# Changing a minibinder against a spore coat protein U domain

The target is a spore coat protein U domain-containing protein from Pseudoalteromonas.

Target sequence: MNTLLKSLLAATAITSMGAAAAVLDTSGTEAKFTFEGTIQPMCKTSSGNNNSVTGLKLDSSQQTQEIGTLDVWCNTGENATTEYTSANGGFLVANNAKGSKIAYTLNIGDTAGIDLQTGAYKHTKATAAGTGSAGETQATSLKITPQSNGLNDAGTYSDTITVTVSPN

Starting binder: DEVDITVTGDDPFSAFDESSELARRLMKERGRNSVVVNARWKGRRFRFSFWRDDDGFLRFREDIRIAA

Computed backbone of the complex, before any changes:
């Protein structure tokens, strides 16, 4: 958040990193120099596995299966808003002529049973520490539970989950 | 607007860091508003979409592919 209420004079740099300043005011007897720098909010992500998962079991057991992890770092604090969307509207879609579908639910860490058929899902993600802790991560497990019934059409079933991150 | 990169850094966010740096450079050099980067890092694959918003800040999303 920009601190627009501070008394700022001359030499202000709103978007650069690493500058700072102080204020004095006496009428007509001295020059004031103010230095300011701004570090913009930013985030980065890292999925904990390759960003492609193969070998999912789509039989009637409907096993909950790990698809990866997600870690987030933001320079603004200790959590971020992550938003999950499905390219196929909450379905694994087959490469067959019918476009056969298998619904699935998503688990984000301890939050289970997330249904992406109703649109995007927002999740508050704890992040790695905001200052200089690039090697410290708080990866969140991602799992899916396919609603396969053992009689599903043949094909290669797939989806893409897109994660969008906003700093808090 | 879609490129592949092999990432060699050792930081847990190296795939993102190198992808975002490349995206910034390509957007500037080619006058593009968006770039997709497919990164390979330590045997892992990443897909990032980068774009600039109305204020000129770099935004992104990460895609996670699921296949059986």
């Amino acid at each position: 958040m920009n601190t627009l209420l501070k008394s700022l004079l001359a030499a202000t740099a709103i978007t650069s990193m690493g500058a700072a300043a102080a204020v004095l005011d006496t009428s007509g007897t001295e020059a004031k120099f103010t230095f300011e720098g701004t570090i913009q909010p930013m985030c980065k992500t890292s999925s904990g596995n390759n960003n492609s998962v193969t070998g999912l079991k789509l039989d009637s057991s409907q096993q909950t299966q790990e698809i990866g992890t997600l870690d987030v770092w933001c320079n603004t604090g200790e959590n971020a808003t992550t938003e999950y969307t499905s390219a196929n509207g909450g379905f694994l879609v087959a490469n067959n002529a019918k476009g056969s579908k298998i619904a699935y639910t998503l688990n984000i860490g301890d939050t289970a049973g997330i249904d992406l058929q109703t649109g995007a899902y927002k999740h508050t993600k704890a992040t790695a520490a905001g200052t200089g802790s690039a090697g410290e991560t708080q990866a969140t497990s991602l799992k899916i539970t396919p609603q396969s019934n053992g009689l599903n059409d043949a094909g290669t079933y797939s989806d893409t989950i897109t994660v969008t991150v906003s700093p808090n | 607007d879609e490129v592949d990169i092999t990432v060699t850094g050792d930081d847990p966010f190296s795939a993102f860091d190198e992808s975002s740096e490349l995206a910034r450079r390509l957007m500037k050099e080619r006058g593009r508003n968006s770039v997709v980067v497919n990164a390979r890092w330590k045997g892992r694959r990443f897909r990032f979409s980068f774009w600039r918003d109305d204020d000129g800040f770099l935004r992104f999303r990460e895609d996670i592919r699921i296949a059986a």

All structures and shifts in binding described here come from computation, not from experiment.

## Trial 1: R65->I

Predicted affinity is higher with R65->I, which becomes the running best. On binder strand 4, arginine hydrogen-bonds to target S158 and pairs its backbone with target V53, whereas isoleucine only grazes the surface. The benefit may be indirect, since binder E62 and I64 gain contacts with target S47.

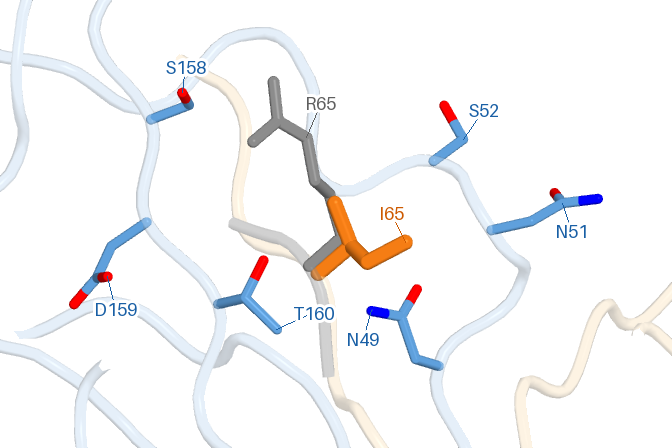
R65->I near target N49, S158 and T160, with the old side chain gray, the new one orange and target residues blue. Throughout, dashed lines are the polar contacts of just the one model drawn; the description keeps to bonds found in a majority of the models.

## Trial 2: R32->E and I65->R

Together, R32->E and I65->R weaken predicted binding. Binder loop position 32 has no lasting target contact either way. The returning arginine fails to recover its hydrogen bonds, and binder I66 loses contact with target I161, which may contribute.

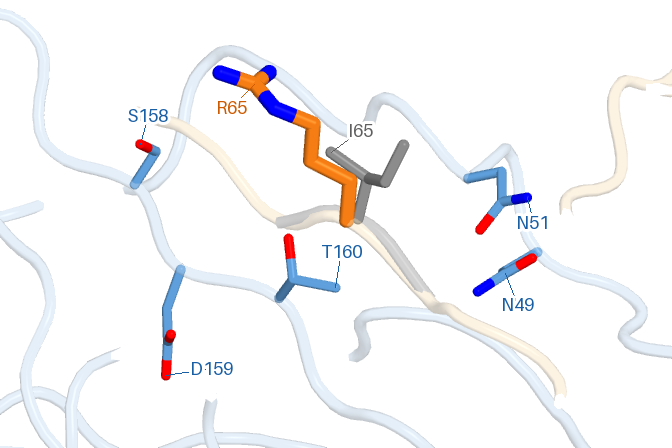
I65->R beside target S158, D159 and T160.

## Trial 3: R44->T, E62->H and A68->Y

Combining R44->T, E62->H and A68->Y gives a predicted loss. Binder loop position 44 trades target N50 for N49. On strand 4, histidine keeps glutamate's hydrogen bond to target T45 but drops those to S47. Tyrosine meets target G55 instead of alanine's partners L56 and L58, perhaps because its ring is too bulky.

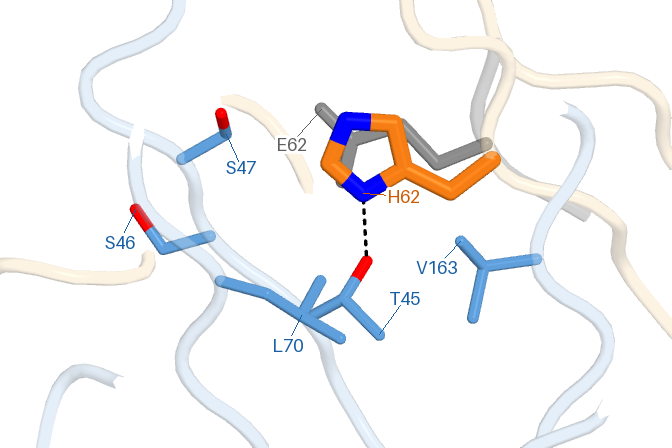
E62->H near target T45, S46 and S47.

## Trial 4: F57->Y

F57->Y is predicted to be tolerated, and the running best stands. Both rings rest against target Q40 from binder strand 4. Tyrosine adds a hydrogen bond to it, which may do little more than replace one with water.

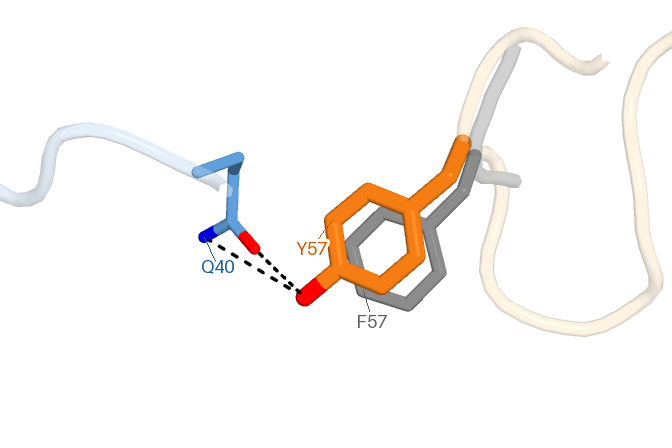
F57->Y next to target Q40.

## Trial 5: F13->W, F16->L and F57->H

Predicted affinity is lower with F13->W, F16->L and F57->H. On binder helix 1, tryptophan covers much the same patch as phenylalanine, including target K44 to S46 and D71 to W73. Leucine still meets target K44, and histidine Q40. These similar contacts explain little, though binder E62 loosens its hold on target S47.

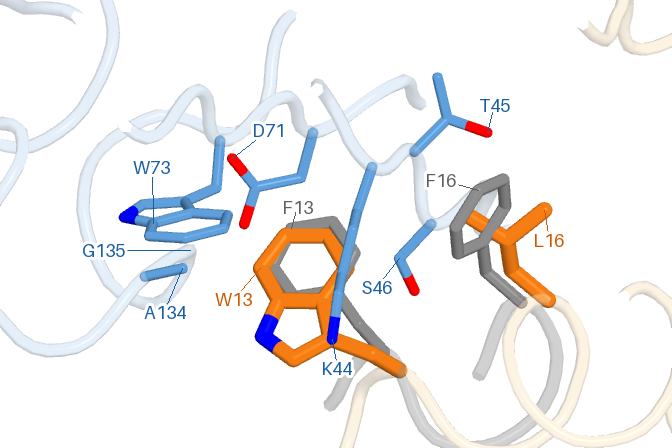
F13->W and F16->L near target K44, T45 and W73.

## Trial 6: D11->M and F13->S

D11->M with F13->S leaves predicted binding about level, so neither is kept. Binder loop position 11 loses a faint contact with target A134, and serine gives up the ring's broad patch for A134 alone. Binder P12 gains backbone bonds to target S47, and binder F16 reaches T45, possibly compensating. The ring at 13 appears dispensable.

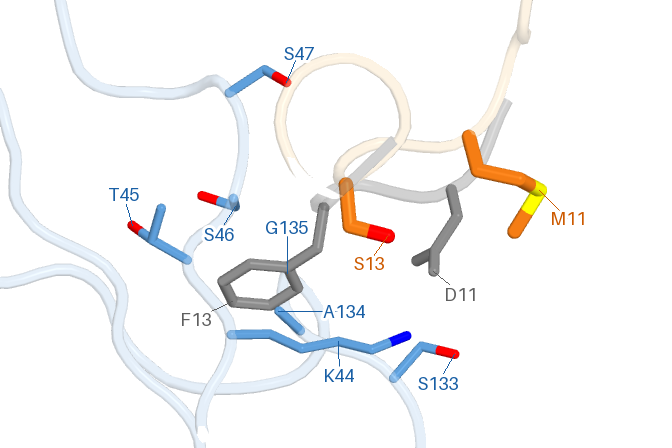
F13->S and D11->M near target K44, S46 and A134.

## Trial 7: D63->E and I65->R

The pair D63->E and I65->R is predicted to be damaging. On binder strand 4, aspartate lies against target T160 and hydrogen-bonds to T162. Glutamate keeps the charge but loses the bond, possibly through its extra length. Arginine, like isoleucine, only skims the target.

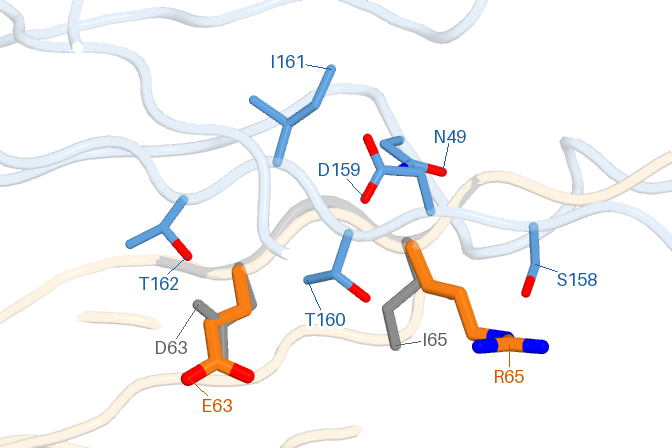
I65->R and D63->E along target S158 to T162.

## Trial 8: F16->M and E62->I

Predicted binding is far weaker after F16->M and E62->I. Methionine preserves the helix's contact with target K44. Isoleucine keeps the backbone pairing with target V163, but its nonpolar side chain cannot replace glutamate's hydrogen bonds to T45 and S47. The binder also shifts position, possibly as a result.

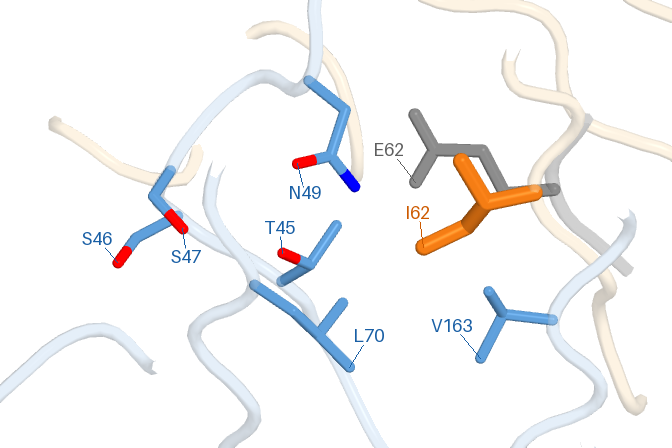
E62->I near target T45, S47 and V163.

## Trial 9: F13->E and I65->R

F13->E with I65->R brings a predicted gain, and both enter the running best. Glutamate retains only target K44 and S46 from the ring's patch, and its charge may suit the lysine. R65 now forms backbone bonds with target N51 and V53, while binder W51 reaches target T164. Arginine accompanied losses in trials 2 and 7, so its value seems to depend on context.

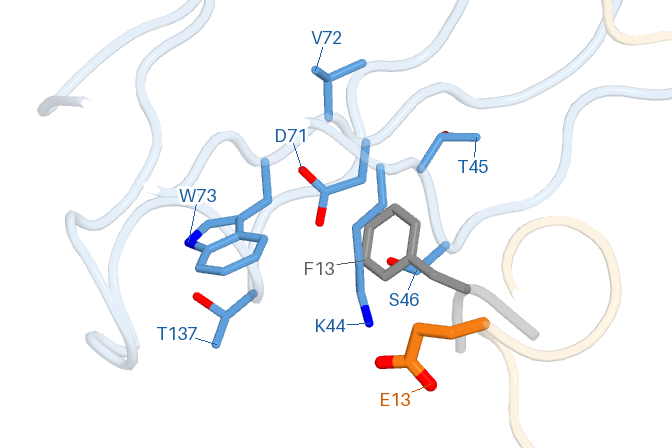
F13->E near target K44, S46 and W73.

## Trial 10: R61->L and E62->S

R61->L and E62->S cause a large predicted loss. Beforehand, binder R61 lies across target T162 and T164, and E62 pairs its backbone with V163. With both side chains shortened and uncharged, the binder has no reliable placement, so neither change can be singled out.

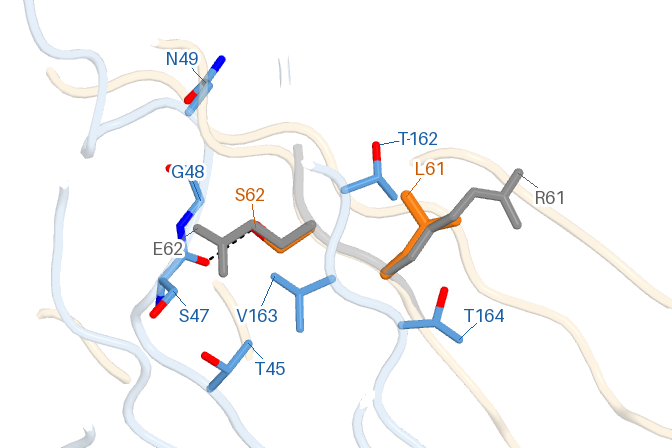
E62->S and R61->L near target T162, V163 and T164.

## Trial 11: S20->Q, F46->P and F57->Y

The set S20->Q, F46->P and F57->Y is predicted to be advantageous and becomes the running best. Glutamine on helix 1 brushes target C43, where serine had no steady partner. Tyrosine keeps target P41 and exchanges P167 for Q40. Proline nestles against target G48 and N49, replacing a loosely engaged phenylalanine, while binder R44 and R45 gain hydrogen bonds to target S47 and N50. Proline may favorably shape this binder loop, but its effect is not isolated.

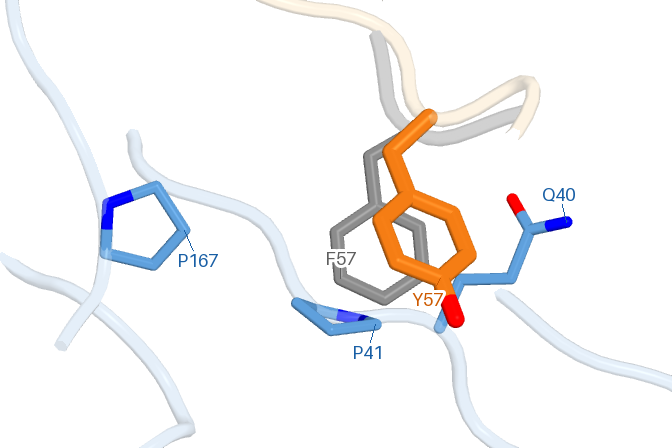
F57->Y near target Q40, P41 and P167.

## Trial 12: F16->Q, D17->Y and Y57->N

Predicted affinity is much lower with F16->Q, D17->Y and Y57->N, and the complex becomes uncertain. The binder gives up its ring against target K44 and T45, its salt bridge to K44, and its ring against Q40 and P41. Any of these could matter.

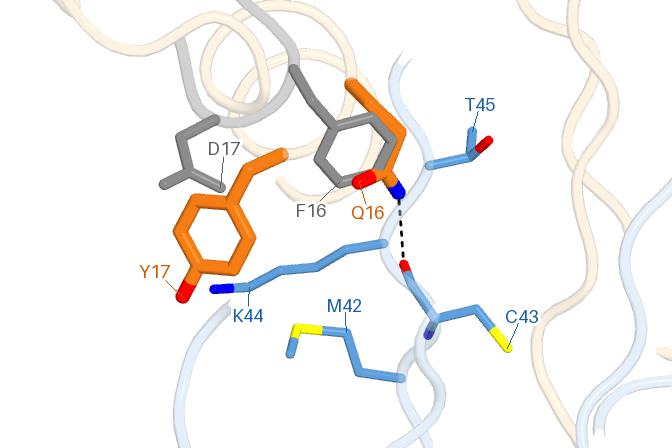
F16->Q and D17->Y near target C43, K44 and T45.

## Trial 13: D63->K

D63->K alone is predicted to be severely damaging, leaving no dependable binding arrangement. Long, positive lysine replaces the aspartate that hydrogen-bonds to target T162. Together with trial 7, this suggests that the site suits a short hydrogen-bond acceptor.

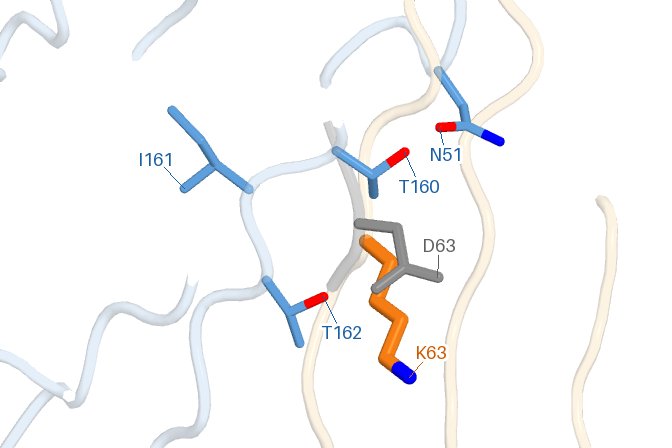
D63->K laid onto the earlier design's pose, near target T160 and T162.

## Trial 14: R59->K

R59->K makes predicted binding much weaker despite preserving the charge. From binder strand 4, arginine hydrogen-bonds to target S166 and the backbone of V165, while lysine hardly reaches them. The longer reach and branched hydrogen-bonding tip of arginine probably matter more than charge.

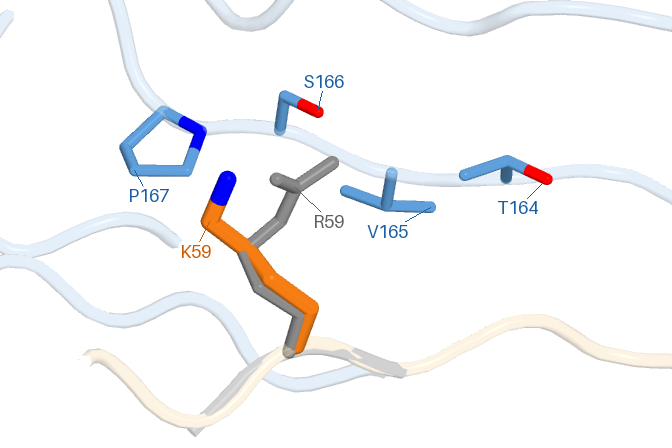
R59->K beside target V165, S166 and P167.

## Trial 15: R24->L

Predicted affinity is essentially unchanged by R24->L, which is not kept. Neither side chain at this helix 1 position engages the target consistently, which fits the neutral result.

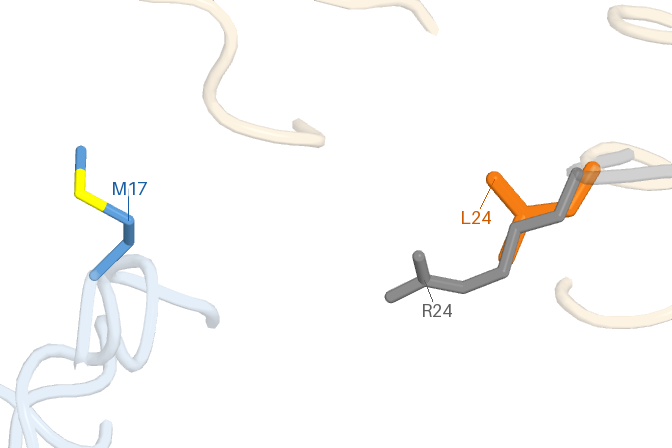
R24->L with target M17.

## Trial 16: I66->T and A68->Q

A large predicted loss follows I66->T and A68->Q, with no trustworthy placement. Binder I66 sits among target V53, L56, I67, L92 and I144, and binder A68 touches target L56 and L58. Polar replacements probably suit these greasy surroundings poorly.

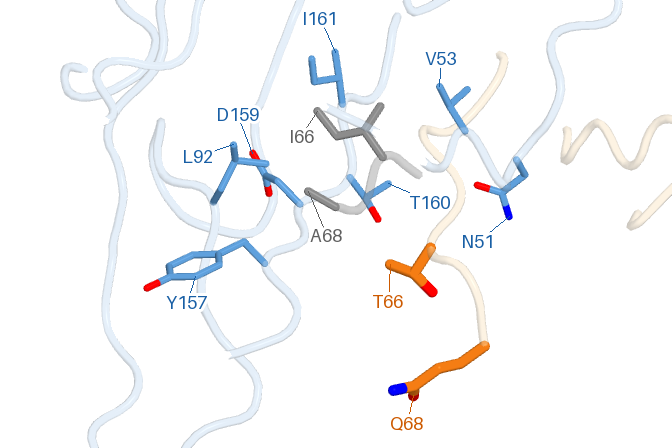
I66->T and A68->Q laid onto the earlier design's pose, near target V53, L92 and Y157.

## Trial 17: F60->L and A68->Y

With F60->L and A68->Y, predicted binding is far weaker and the binder's position is unresolved. Binder F60 fills the space by target C43, K44, T45 and V165. Leucine may underfill it, while tyrosine may crowd target L56 and L58, as suspected in trial 3.

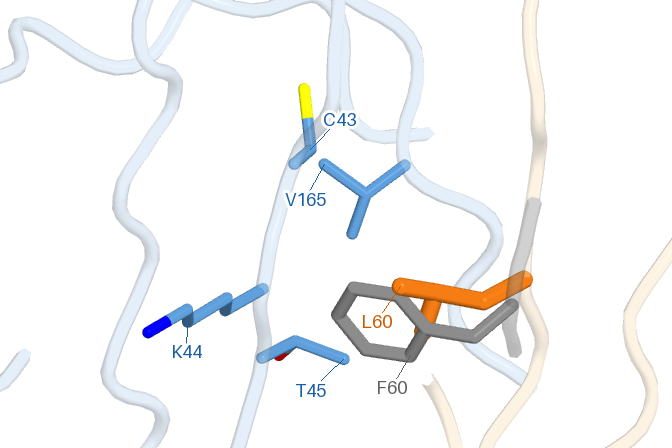
F60->L near target C43, K44, T45 and V165.

## The final design

The overall best comes from trial 11, with a confidently modelled interface and much higher predicted affinity than the start. It carries F13->E, S20->Q, F46->P and F57->Y, with position 65 back to arginine.

Final binder: DEVDITVTGDDPESAFDESQELARRLMKERGRNSVVVNARWKGRRPRFSFWRDDDGYLRFREDIRIAA

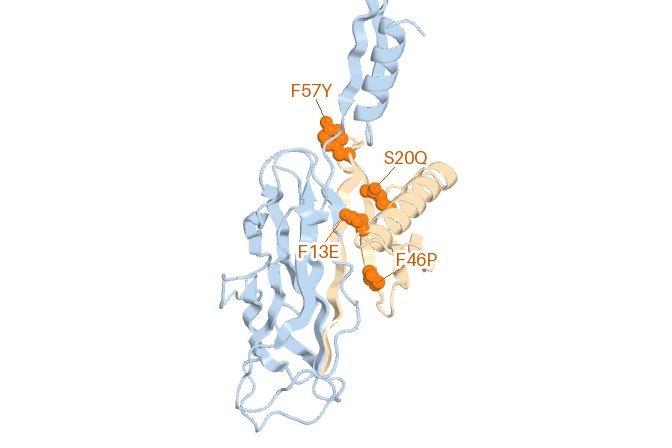
The whole final complex, with the target pale blue, the binder pale orange and side chains that differ from the start as orange spheres.

## What this target wants

The predictions favor a binder strand that pairs its backbone with target Y157 to V165. Along it, they favor aromatic F60, hydrophobic I66 and small A68 facing nonpolar target residues. The clearest evidence, from single changes, supports binder R59 for hydrogen bonds to target V165 and S166, and D63 for one to target T162. Binder E62 also seems worth keeping, though it is only changed in combinations.

Around this strand, the predictions favor binder F16 and D17 at target K44, phenylalanine or tyrosine at 57 by target Q40 and P41, and a loop with P46 close to target S47 to N51. Binder position 13 needs no ring, 24 tolerates leucine, and 65 depends on context.

They argue against lysine at binder 59 or 63 and, less certainly, against polar residues at 66, bulk at 68, a smaller side chain at 60, and removing the charges at 61 and 62.